# Substitutions in a nanobody modelled against a bacterial response regulator receiver

A phenylalanine on the last helix of the target, a bacterial response regulator receiver protein, formed the most distinctive feature of the binding site. In the starting model it was surrounded by aromatic and aliphatic side chains of the binder, a nanobody. All structures were computed, and every change in binding reflects how a structure prediction model rated the interface rather than any measurement.

Target sequence: MKSIDILIADDEPHIVRALSFIFSKAGFVVDTAVNGEEALSKCRSLTPRIAFFDLVMPKLDGIQLCQLIKAETRQQTPYIIILTCKGQDIDKEMCLTAGANDFMTKPFSPKEVMEKVRFLLGEE

Starting nanobody sequence: QVQLVESGGGLVQPGRSLRLSCAASGYSLSIFIMAWYRQAPGKQRELVASISSDGYTTYADSVKGRFTISRDNGKNTVYLQMNSLKPEDTAVYYCNVNGSNYWGQGTQVTVSS

The two are predicted to dock like this:
């Protein structure tokens, strides 16, 4: 069974590149997706420990992704962080009910992002 | 290693109140969504309440209007104010970084006449 540390799903290339760089430089095993269908496929095949899902994506959006993952096996469900834009009106209750564990607003602080990941993966 | 320490539980009569506290060492809780879960004997843990880093709160239907989650980032502490307690609220209460695998020992709340 293959596994990765972090999956990053966002249809904006600069977001994917920025997060991939930060985490890969720190030594984490990272993969990416540019739409919701690719993200779902990779969650199933690569079993990420943490998943960053953009709220708005082609094919399946971040809420739909959470719902589908929550409905499947619960043995290796990723910790899901929804990416939002500053000023974006989101229904936080709907996202949390669907299975999201946290939110992160773009633009993100590299220090805060890394602090979250290190805590969740048990690193200092 | 992160340690979440719950406190404030006890044995109380129906209709009374308790305030639970959750403290952490080693990490700042301020950047996370924090949650209270509870687990009654023979049941699965269930989400009771959550609070985001910016103060947005959610509650299970069974506790809405009776329980209030809050946080004091200066003290690195999360609270659960439990009013109008019912026997159905009897459980071990756990503080958790929302949905993470980090669990403390919990604090027992028993509501009994």
């Amino acid at each position: 069974m293959k596994s990765i540390d972090i999956l990053i799903a966002d249809d904006e290339p600069h977001i994917v590149r920025a997060l991939s760089f930060i985490f890969s430089k720190a030594g984490f095993v990272v993969d990416t997706a540019v739409n919701g269908e690719e993200a779902l496929s990779k969650c199933r095949s690569l079993t990420p420990r943490i998943a960053f899902f953009d709220l708005v994506m082609p094919k399946l959006d971040g809420i739909q992704l959470c719902q589908l993952i929550k409905a499947e096996t619960r043995q290796q469900t990723p910790y899901i962080i929804i990416l939002t834009c500053k000023g974006q009106d989101i229904d936080k209750e709907m996202c949390l009910t669907a299975g999201a564990n946290d939110f992160m607003t773009k633009p993100f602080s590299p220090k805060e992002v890394m602090e979250k990941v290190r805590f969740l993966l048990g690193e200092e | 290693q992160v340690q979440l320490v719950e406190s404030g539980g006890g044995l109380v009569q129906p209709g009374r109140s308790l305030r639970l506290s959750c403290a952490a060492s080693g990490y700042s809780l301020s950047i996370f969504i924090m949650a209270w879960y509870r687990q009654a004997p023979g049941k699965q843990r269930e989400l009771v309440a959550s609070i985001s880093s910016d103060g947005y709160t959610t509650y299970a239907d069974s506790v809405k209007g009776r329980f209030t989650i809050s946080r004091d980032n200066g003290k690195n502490t999360v609270y659960l104010q439990m009013n109008s307690l019912k026997p159905e609220d009897t459980a071990v209460y756990y503080c958790n970084v929302n949905g993470s695998n980090y669990w403390g020992q919990g604090t027992q709340v028993t509501v009994s006449s």

Residues are numbered sequentially along each chain, not by an antibody convention. The target's Phe119 contacted the binder's Val2, Tyr27, Phe32, Val97 and Tyr102. Nearby, CDR1 reached the target's Asp102 and Phe103 on a strand, while CDR2 met its Lys92 on another helix. Each round altered the working design, initially the starting nanobody, and substitutions were kept only where stated.

## 1. Tyr27Met and Phe32Asn

In CDR1, Tyr27 lay against the target's Phe119 and hydrogen-bonded to its Glu123 backbone, while Phe32 contacted target Lys116 and Phe119. The variant was predicted to lose much of its affinity. It could not be placed reliably on the target. Removing both rings probably left Phe119 poorly covered, although neither substitution could be blamed alone.

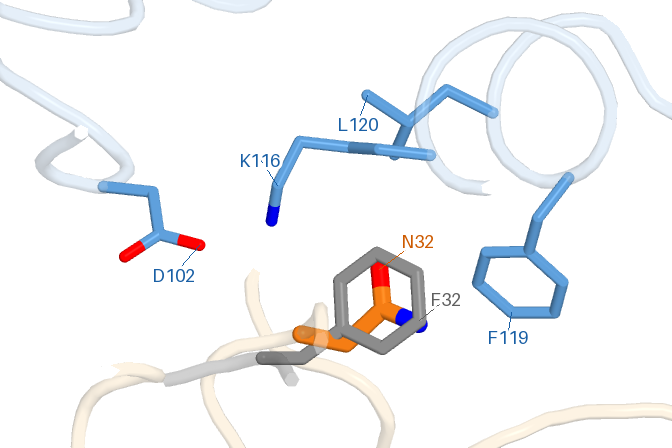
Phe32Asn near target Asp102, Lys116, Phe119 and Leu120, with the old side chain gray, the new one orange and target residues blue. In every panel, a dashed line is a polar contact in that particular model; the discussion ignores those that don't recur across predictions.

## 2. Tyr56Asn and Asn98Met

Tyr56 in CDR2 rested on the target's Lys92, and Asn98 in CDR3 hydrogen-bonded to target Asn101 through both backbone and side chain. The pair appeared to hurt predicted binding severely. No dependable complex emerged. Methionine lacks the amide of Asn98, a plausible cause, but the loss of the tyrosine ring may also have mattered.

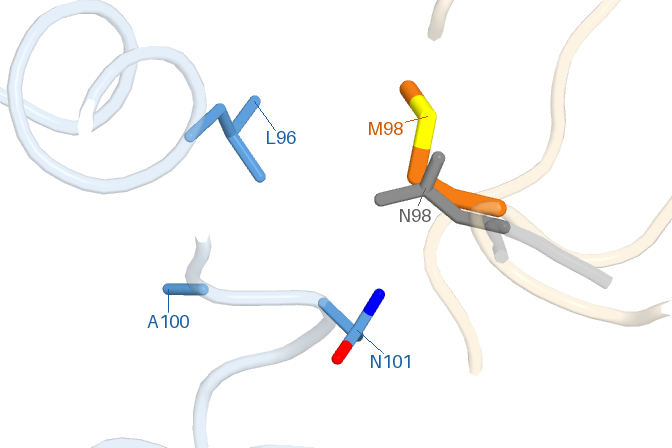
Asn98Met beside target Leu96, Ala100 and Asn101.

## 3. Ile31Thr and Ile33Leu

In CDR1, Ile31 touched the target's Glu112, Glu115 and Lys116, with a backbone hydrogen bond to Lys116. Ile33 lay on target Asp102 and Phe103. Following these substitutions, the modelled complex was more stable, and both entered the working design.

Thr31 retained the Glu112 contact and the backbone bond. Leu33 kept its neighbours, additionally reached target Leu96, and hydrogen-bonded through its backbone to Asp102. Leucine branches farther from the backbone than isoleucine and may have fitted better, while polar threonine may have suited its charged surroundings.

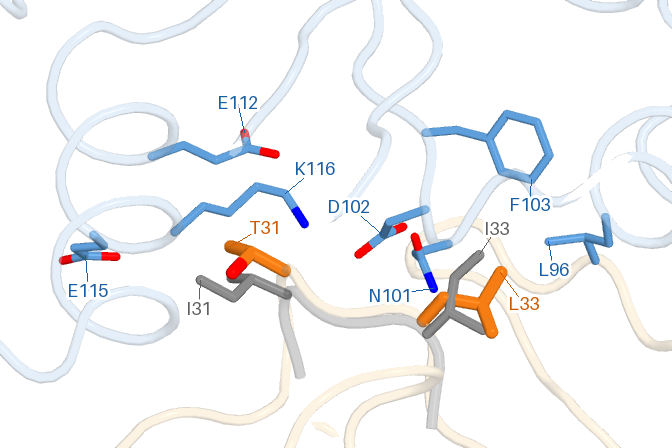
Ile33Leu and Ile31Thr with target Leu96, Asp102, Phe103, Glu112, Glu115 and Lys116.

## 4. Ser52Asn and Tyr102Phe

Ser52 in CDR2 only grazed the target's Lys92. Tyr102 in CDR3 contacted target Phe119 and hydrogen-bonded to its backbone. The predicted verdict was a greatly impaired binder. Phe102 kept the ring contact but had no hydroxyl for the bond. Asn52 remained marginal, and the salt bridge from binder Asp54 to Lys92 disappeared. Either polar loss could have contributed.

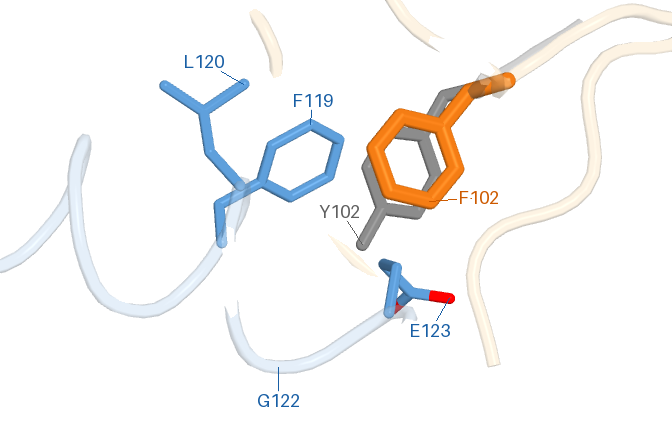
Tyr102Phe with target Phe119, Leu120, Gly122 and Glu123.

## 5. Asn98Met

In the working design, Asn98 hydrogen-bonded through its backbone to the target's Tyr79 and through its side chain to the backbone of target Asn101. Introducing methionine alone greatly loosened the predicted grip. Again no binding mode was credible, so this substitution was sufficient to cause a loss like that in round 2. The short amide probably anchored CDR3 as a longer, nonpolar chain could not.

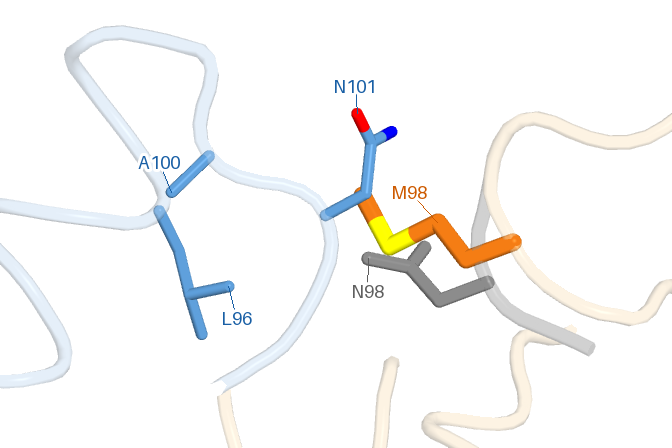
Asn98Met with target Leu96, Ala100 and Asn101.

## 6. Thr31His and Tyr56Asp

Thr31 touched the target's Glu112 and bonded through its backbone to Lys116, while Tyr56 lay against target Lys92. The variant gained predicted affinity and became the working design.

His31 preserved the threonine's contacts. Asp56 stayed against Lys92 and formed a salt bridge with it, and binder Ser52 now contacted and hydrogen-bonded to the same lysine. Better charge complementarity plausibly outweighed a new approach of binder Asp61 to the like-charged target Glu93, although a contribution from His31 could not be excluded.

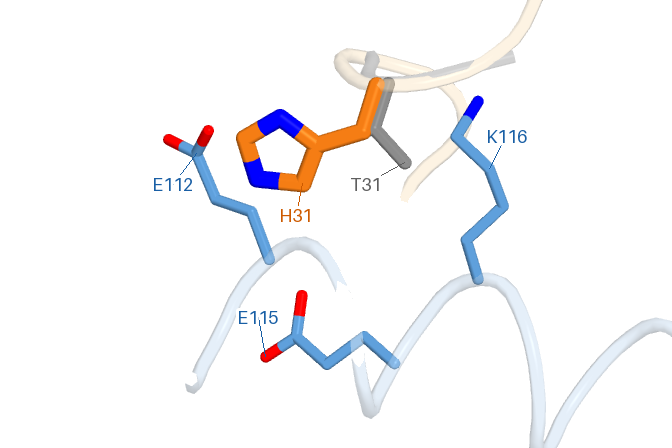
Thr31His near target Glu112, Glu115 and Lys116.

## 7. Asp54Asn and Thr58Lys

In CDR2, Asp54 formed a salt bridge with the target's Lys92, and Thr58 touched target Lys92 and Glu93. The pair seemed highly damaging to computed binding. The nanobody's position became uncertain. Removing a negative charge and adding a positive one probably made the loop a poorer partner for Lys92.

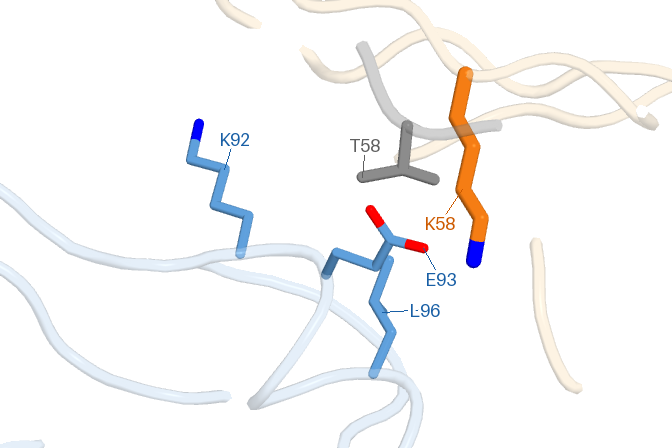
Thr58Lys beside target Lys92, Glu93 and Leu96.

## 8. Ser50His

Ser50 in CDR2 made only glancing contact with the target's Leu96. With histidine there, the predicted complex was about equally stable, and the substitution was not kept. His50 settled against Leu96, but binder Ser52 lost its packing against target Lys92, so gain and loss may have cancelled.

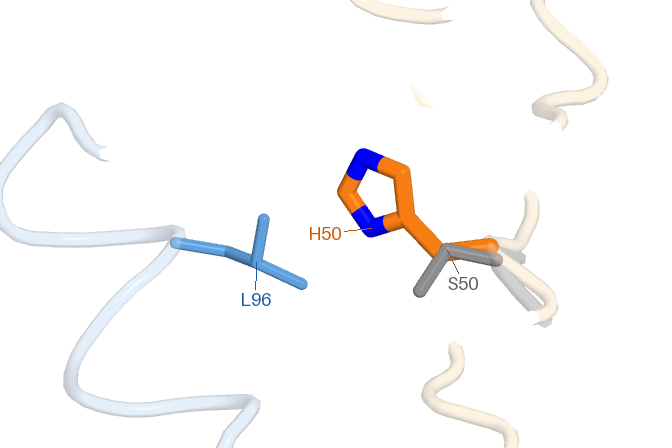
Ser50His next to target Leu96.

## 9. Phe32Pro

Phe32 lay against the target's Lys116 and Phe119. The proline variant was judged a far weaker binder in the model. No trustworthy arrangement was found. Proline removed the aromatic ring and restricted the backbone, and either effect could have unseated CDR1.

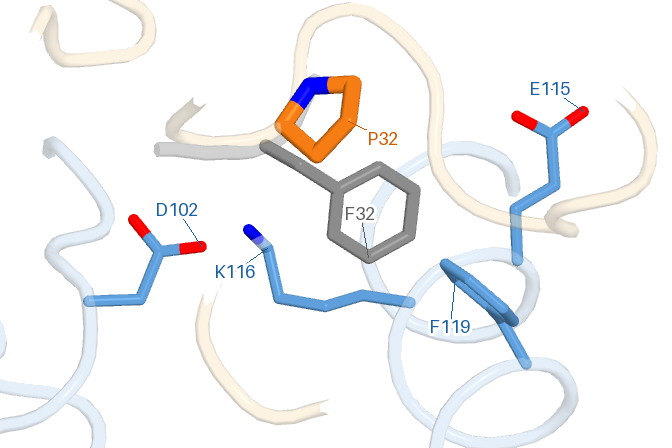
Phe32Pro laid onto the earlier design's pose, with target Asp102, Glu115, Lys116 and Phe119.

## 10. Phe32Tyr and Asn98Leu

Phe32 contacted the target's Lys116 and Phe119, and Asn98 bonded to target Tyr79 and Asn101. These substitutions sharply weakened the predicted hold on the target. The complex could not be modelled with confidence. Losing the Asn98 amide could have sufficed, as in round 5, so tolerance for a hydroxyl at position 32 remained unknown.

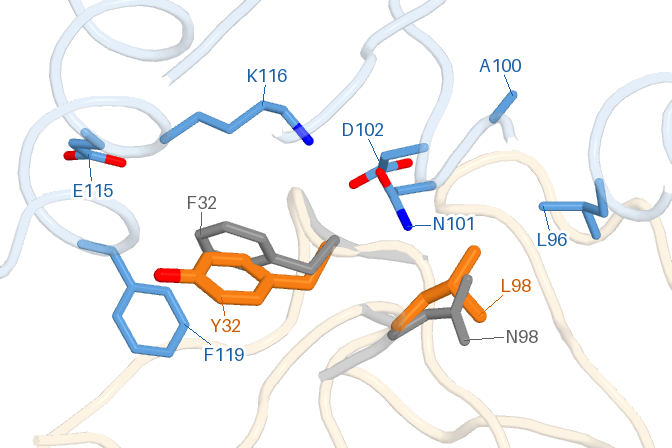
Phe32Tyr and Asn98Leu laid onto the earlier design's pose, with target Leu96, Asn101, Asp102, Lys116 and Phe119.

## 11. Gly99Arg and Tyr102Ile

In CDR3, Gly99 brushed the target's Tyr79 and Asn101, while Tyr102 contacted target Phe119. The variant showed a large drop in predicted affinity. Its placement was unreliable. Arginine may have crowded the loop or disfavored a conformation open to glycine, and isoleucine removed a ring beside Phe119.

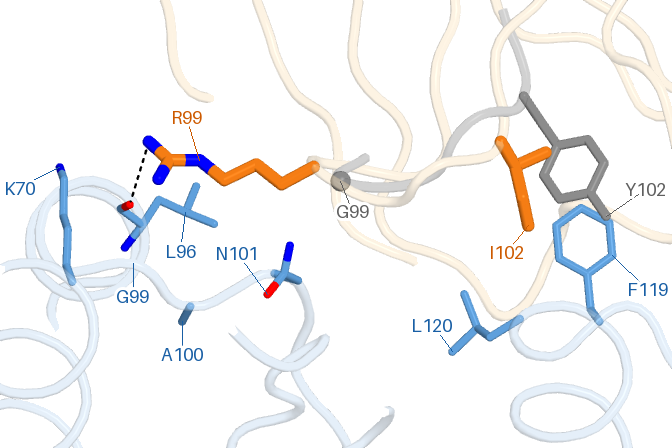
Gly99Arg and Tyr102Ile with target Lys70, Leu96, Asn101, Phe119 and Leu120.

## 12. Thr58Tyr and Tyr102Ile

Thr58 touched the target's Lys92 and Glu93, and Tyr102 rested on target Phe119. Together the substitutions appeared to harm predicted binding greatly. Ile102 still reached Phe119, but Tyr58 contacted only Glu93, and binder Ser52 lost its hydrogen bond and packing with Lys92. The Asp61–Glu93 like-charge approach also disappeared. The bulky tyrosine may have displaced CDR2, though its effect was not separated from that of Ile102.

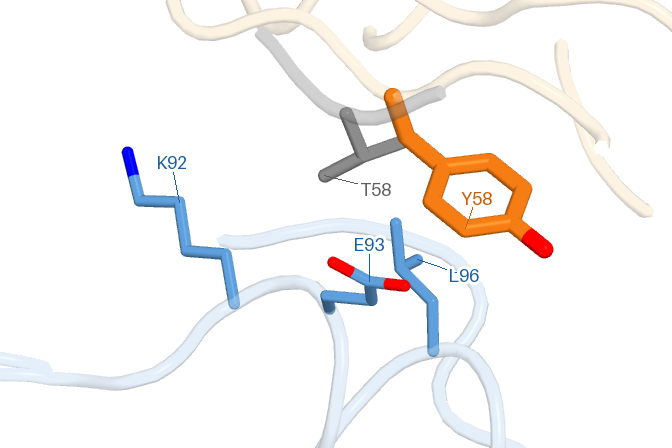
Thr58Tyr with target Lys92, Glu93 and Leu96.

## 13. Tyr27Phe

Tyr27 lay against the target's Phe119 and at this stage hydrogen-bonded to target Glu124. After the substitution, the computed complex was more stable, and Phe27 joined the working design. The ring stayed on Phe119 while the hydrogen bond was lost. That bond, to the target's terminal residue, was apparently dispensable, but the contacts did not explain the gain.

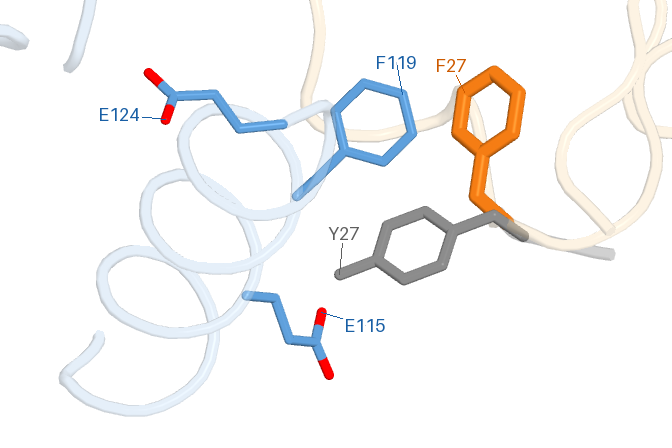
Tyr27Phe with target Glu115, Phe119 and Glu124.

## 14. Phe27Ile

Phe27 contacted the target's Phe119. With isoleucine, the predicted verdict was an impaired binder. Ile27 still touched Phe119, which suggested that hydrophobicity alone was insufficient and that a flat ring matched the target's ring better than a branched chain.

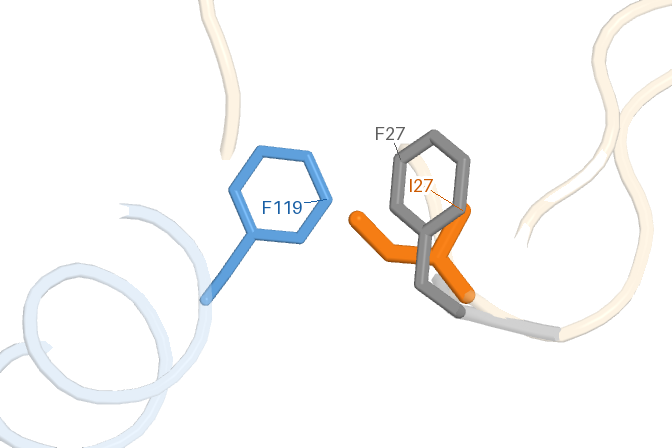
Phe27Ile against target Phe119.

## 15. Asp54Ile and Tyr102Met

Asp54 paired with the target's Lys92. Tyr102 now contacted target Phe119 and Glu123 and hydrogen-bonded to the Glu123 backbone. Adding these substitutions loosened the modelled grip.

Ile54 lost the salt bridge and merely skimmed target Thr105, while Met102 kept only Phe119. The Leu33–Leu96 contact and Ser52–Lys92 hydrogen bond also disappeared. A new hydrogen bond from binder His31 to target Glu115 apparently did not compensate.

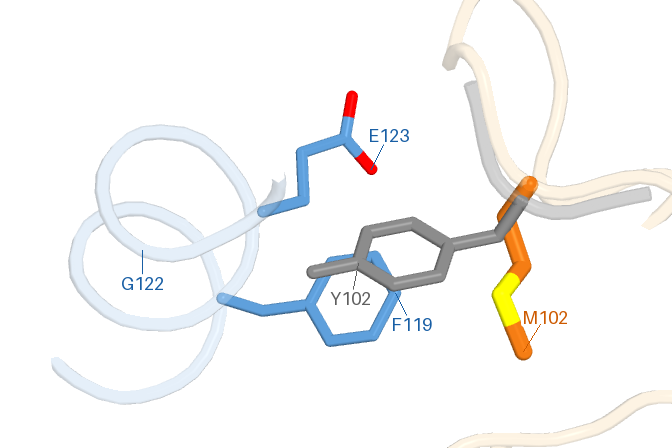
Tyr102Met with target Phe119, Gly122 and Glu123.

## 16. Phe27His and Asp54Tyr

Phe27 lay on the target's Phe119, and Asp54 formed its salt bridge with target Lys92. The variant lost predicted affinity. His27 stayed on Phe119, while Tyr54 contacted target Met104 and Thr105 and hydrogen-bonded to the Thr105 backbone. As in round 15, the salt bridge, the Ser52 hydrogen bond and the Leu33–Leu96 contact were lost. This recurrence suggested that Asp54 helped position its neighbours, although the more polar His27 may have shared responsibility.

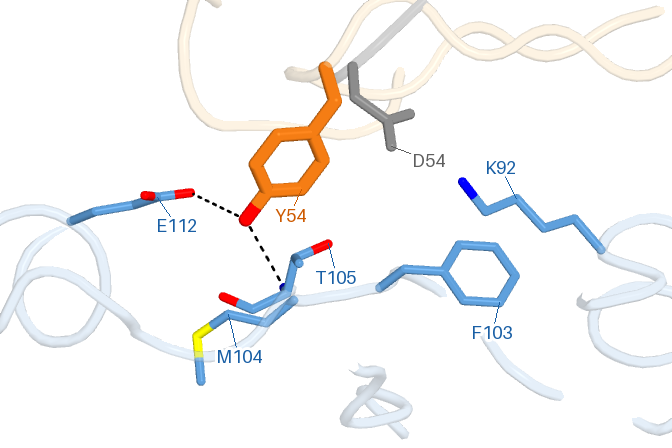
Asp54Tyr with target Lys92, Phe103, Met104, Thr105 and Glu112.

## 17. His31Asn and Leu33Ile

His31 touched the target's Glu112 and bonded through its backbone to Lys116. Leu33 contacted target Leu96, Asp102 and Phe103, with a backbone bond to Asp102. The pair seemed to hurt predicted binding badly.

Asn31 kept only its backbone bond, and Ile33 lost both Leu96 and the bond to Asp102. Binder Ser52 also lost its hydrogen bond to target Lys92, and Thr58 its contact there. Taken with round 3, this pointed toward leucine at position 33 without isolating its effect.

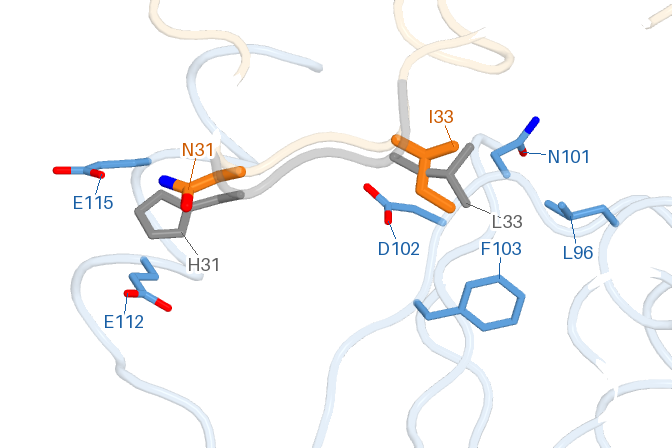
Leu33Ile and His31Asn with target Leu96, Asp102, Phe103, Glu112 and Glu115.

## 18. Ser50Phe

Ser50 sat at the edge of contact with the target's Leu96. Following this substitution, the modelled complex was much less stable. Phe50 reached Leu96, but binder Thr58 lost its contact with target Lys92, and framework Lys64 lost a salt bridge to target Glu93, from which Asp61 also withdrew. Histidine had been tolerated here, so the larger, nonpolar ring may have pushed this side of the nanobody away.

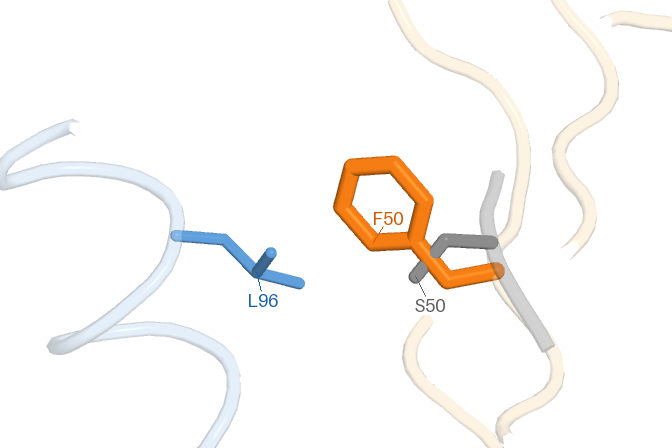
Ser50Phe next to target Leu96.

## 19. Phe27Tyr and Asn98Ile

Phe27 contacted the target's Phe119, and Asn98 bonded to target Tyr79 and Asn101. The computed verdict was a severely impaired binder. No convincing complex was obtained. Tyr27 had been compatible with earlier working designs, so loss of the Asn98 amide was the likelier main cause.

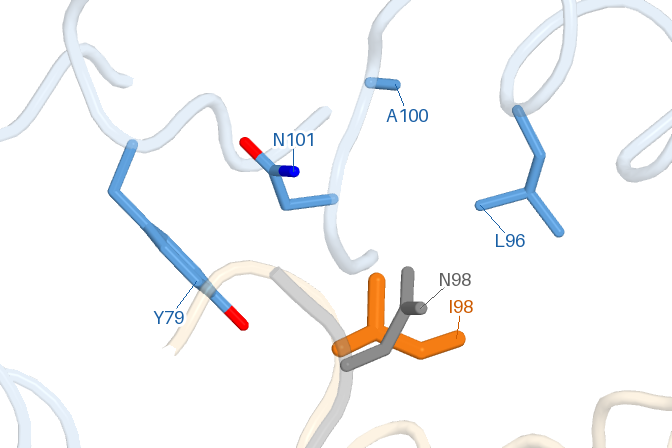
Asn98Ile laid onto the earlier design's pose, with target Tyr79, Leu96, Ala100 and Asn101.

## The final design

The best design came from round 13 and differed from the start by Tyr27Phe, Ile31His, Ile33Leu and Tyr56Asp. Its interface was modelled with confidence, and its predicted binding was far better than that of the starting nanobody.

Final nanobody sequence: QVQLVESGGGLVQPGRSLRLSCAASGFSLSHFLMAWYRQAPGKQRELVASISSDGDTTYADSVKGRFTISRDNGKNTVYLQMNSLKPEDTAVYYCNVNGSNYWGQGTQVTVSS

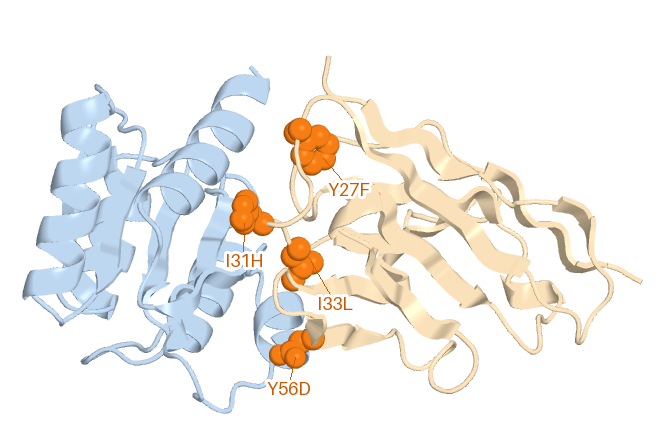
The whole final complex, with the target pale blue, the binder pale orange and side chains that differ from the start as orange spheres.

## What the predictions favor

Around the target's Phe119, the predictions favored aromatic rings at binder positions 27, 32 and 102, alongside Val2 and Val97. Phenylalanine outperformed tyrosine and isoleucine at 27, and proline was very costly at 32. Every variant lacking Tyr102 fared worse, though each carried another substitution.

Across the middle of the site, they favored Leu33 against target Leu96, Asp102 and Phe103, with His31 beside Glu112, both introduced in paired changes. Asn98, bonded to the backbone of target Asn101, appeared especially important, since every hydrophobic replacement came with the loss of a reliable complex.

At the target's Lys92, they favored small polar and acidic residues: Ser52, Asp54, Asp56 and Thr58, with framework Lys64 pairing with target Glu93. The changes to avoid were those that removed negative charge here or added bulk that disturbed this network, as phenylalanine at 50 appeared to do. Gaining a contact did not improve predicted binding when the hold on Lys92 was weakened along with it.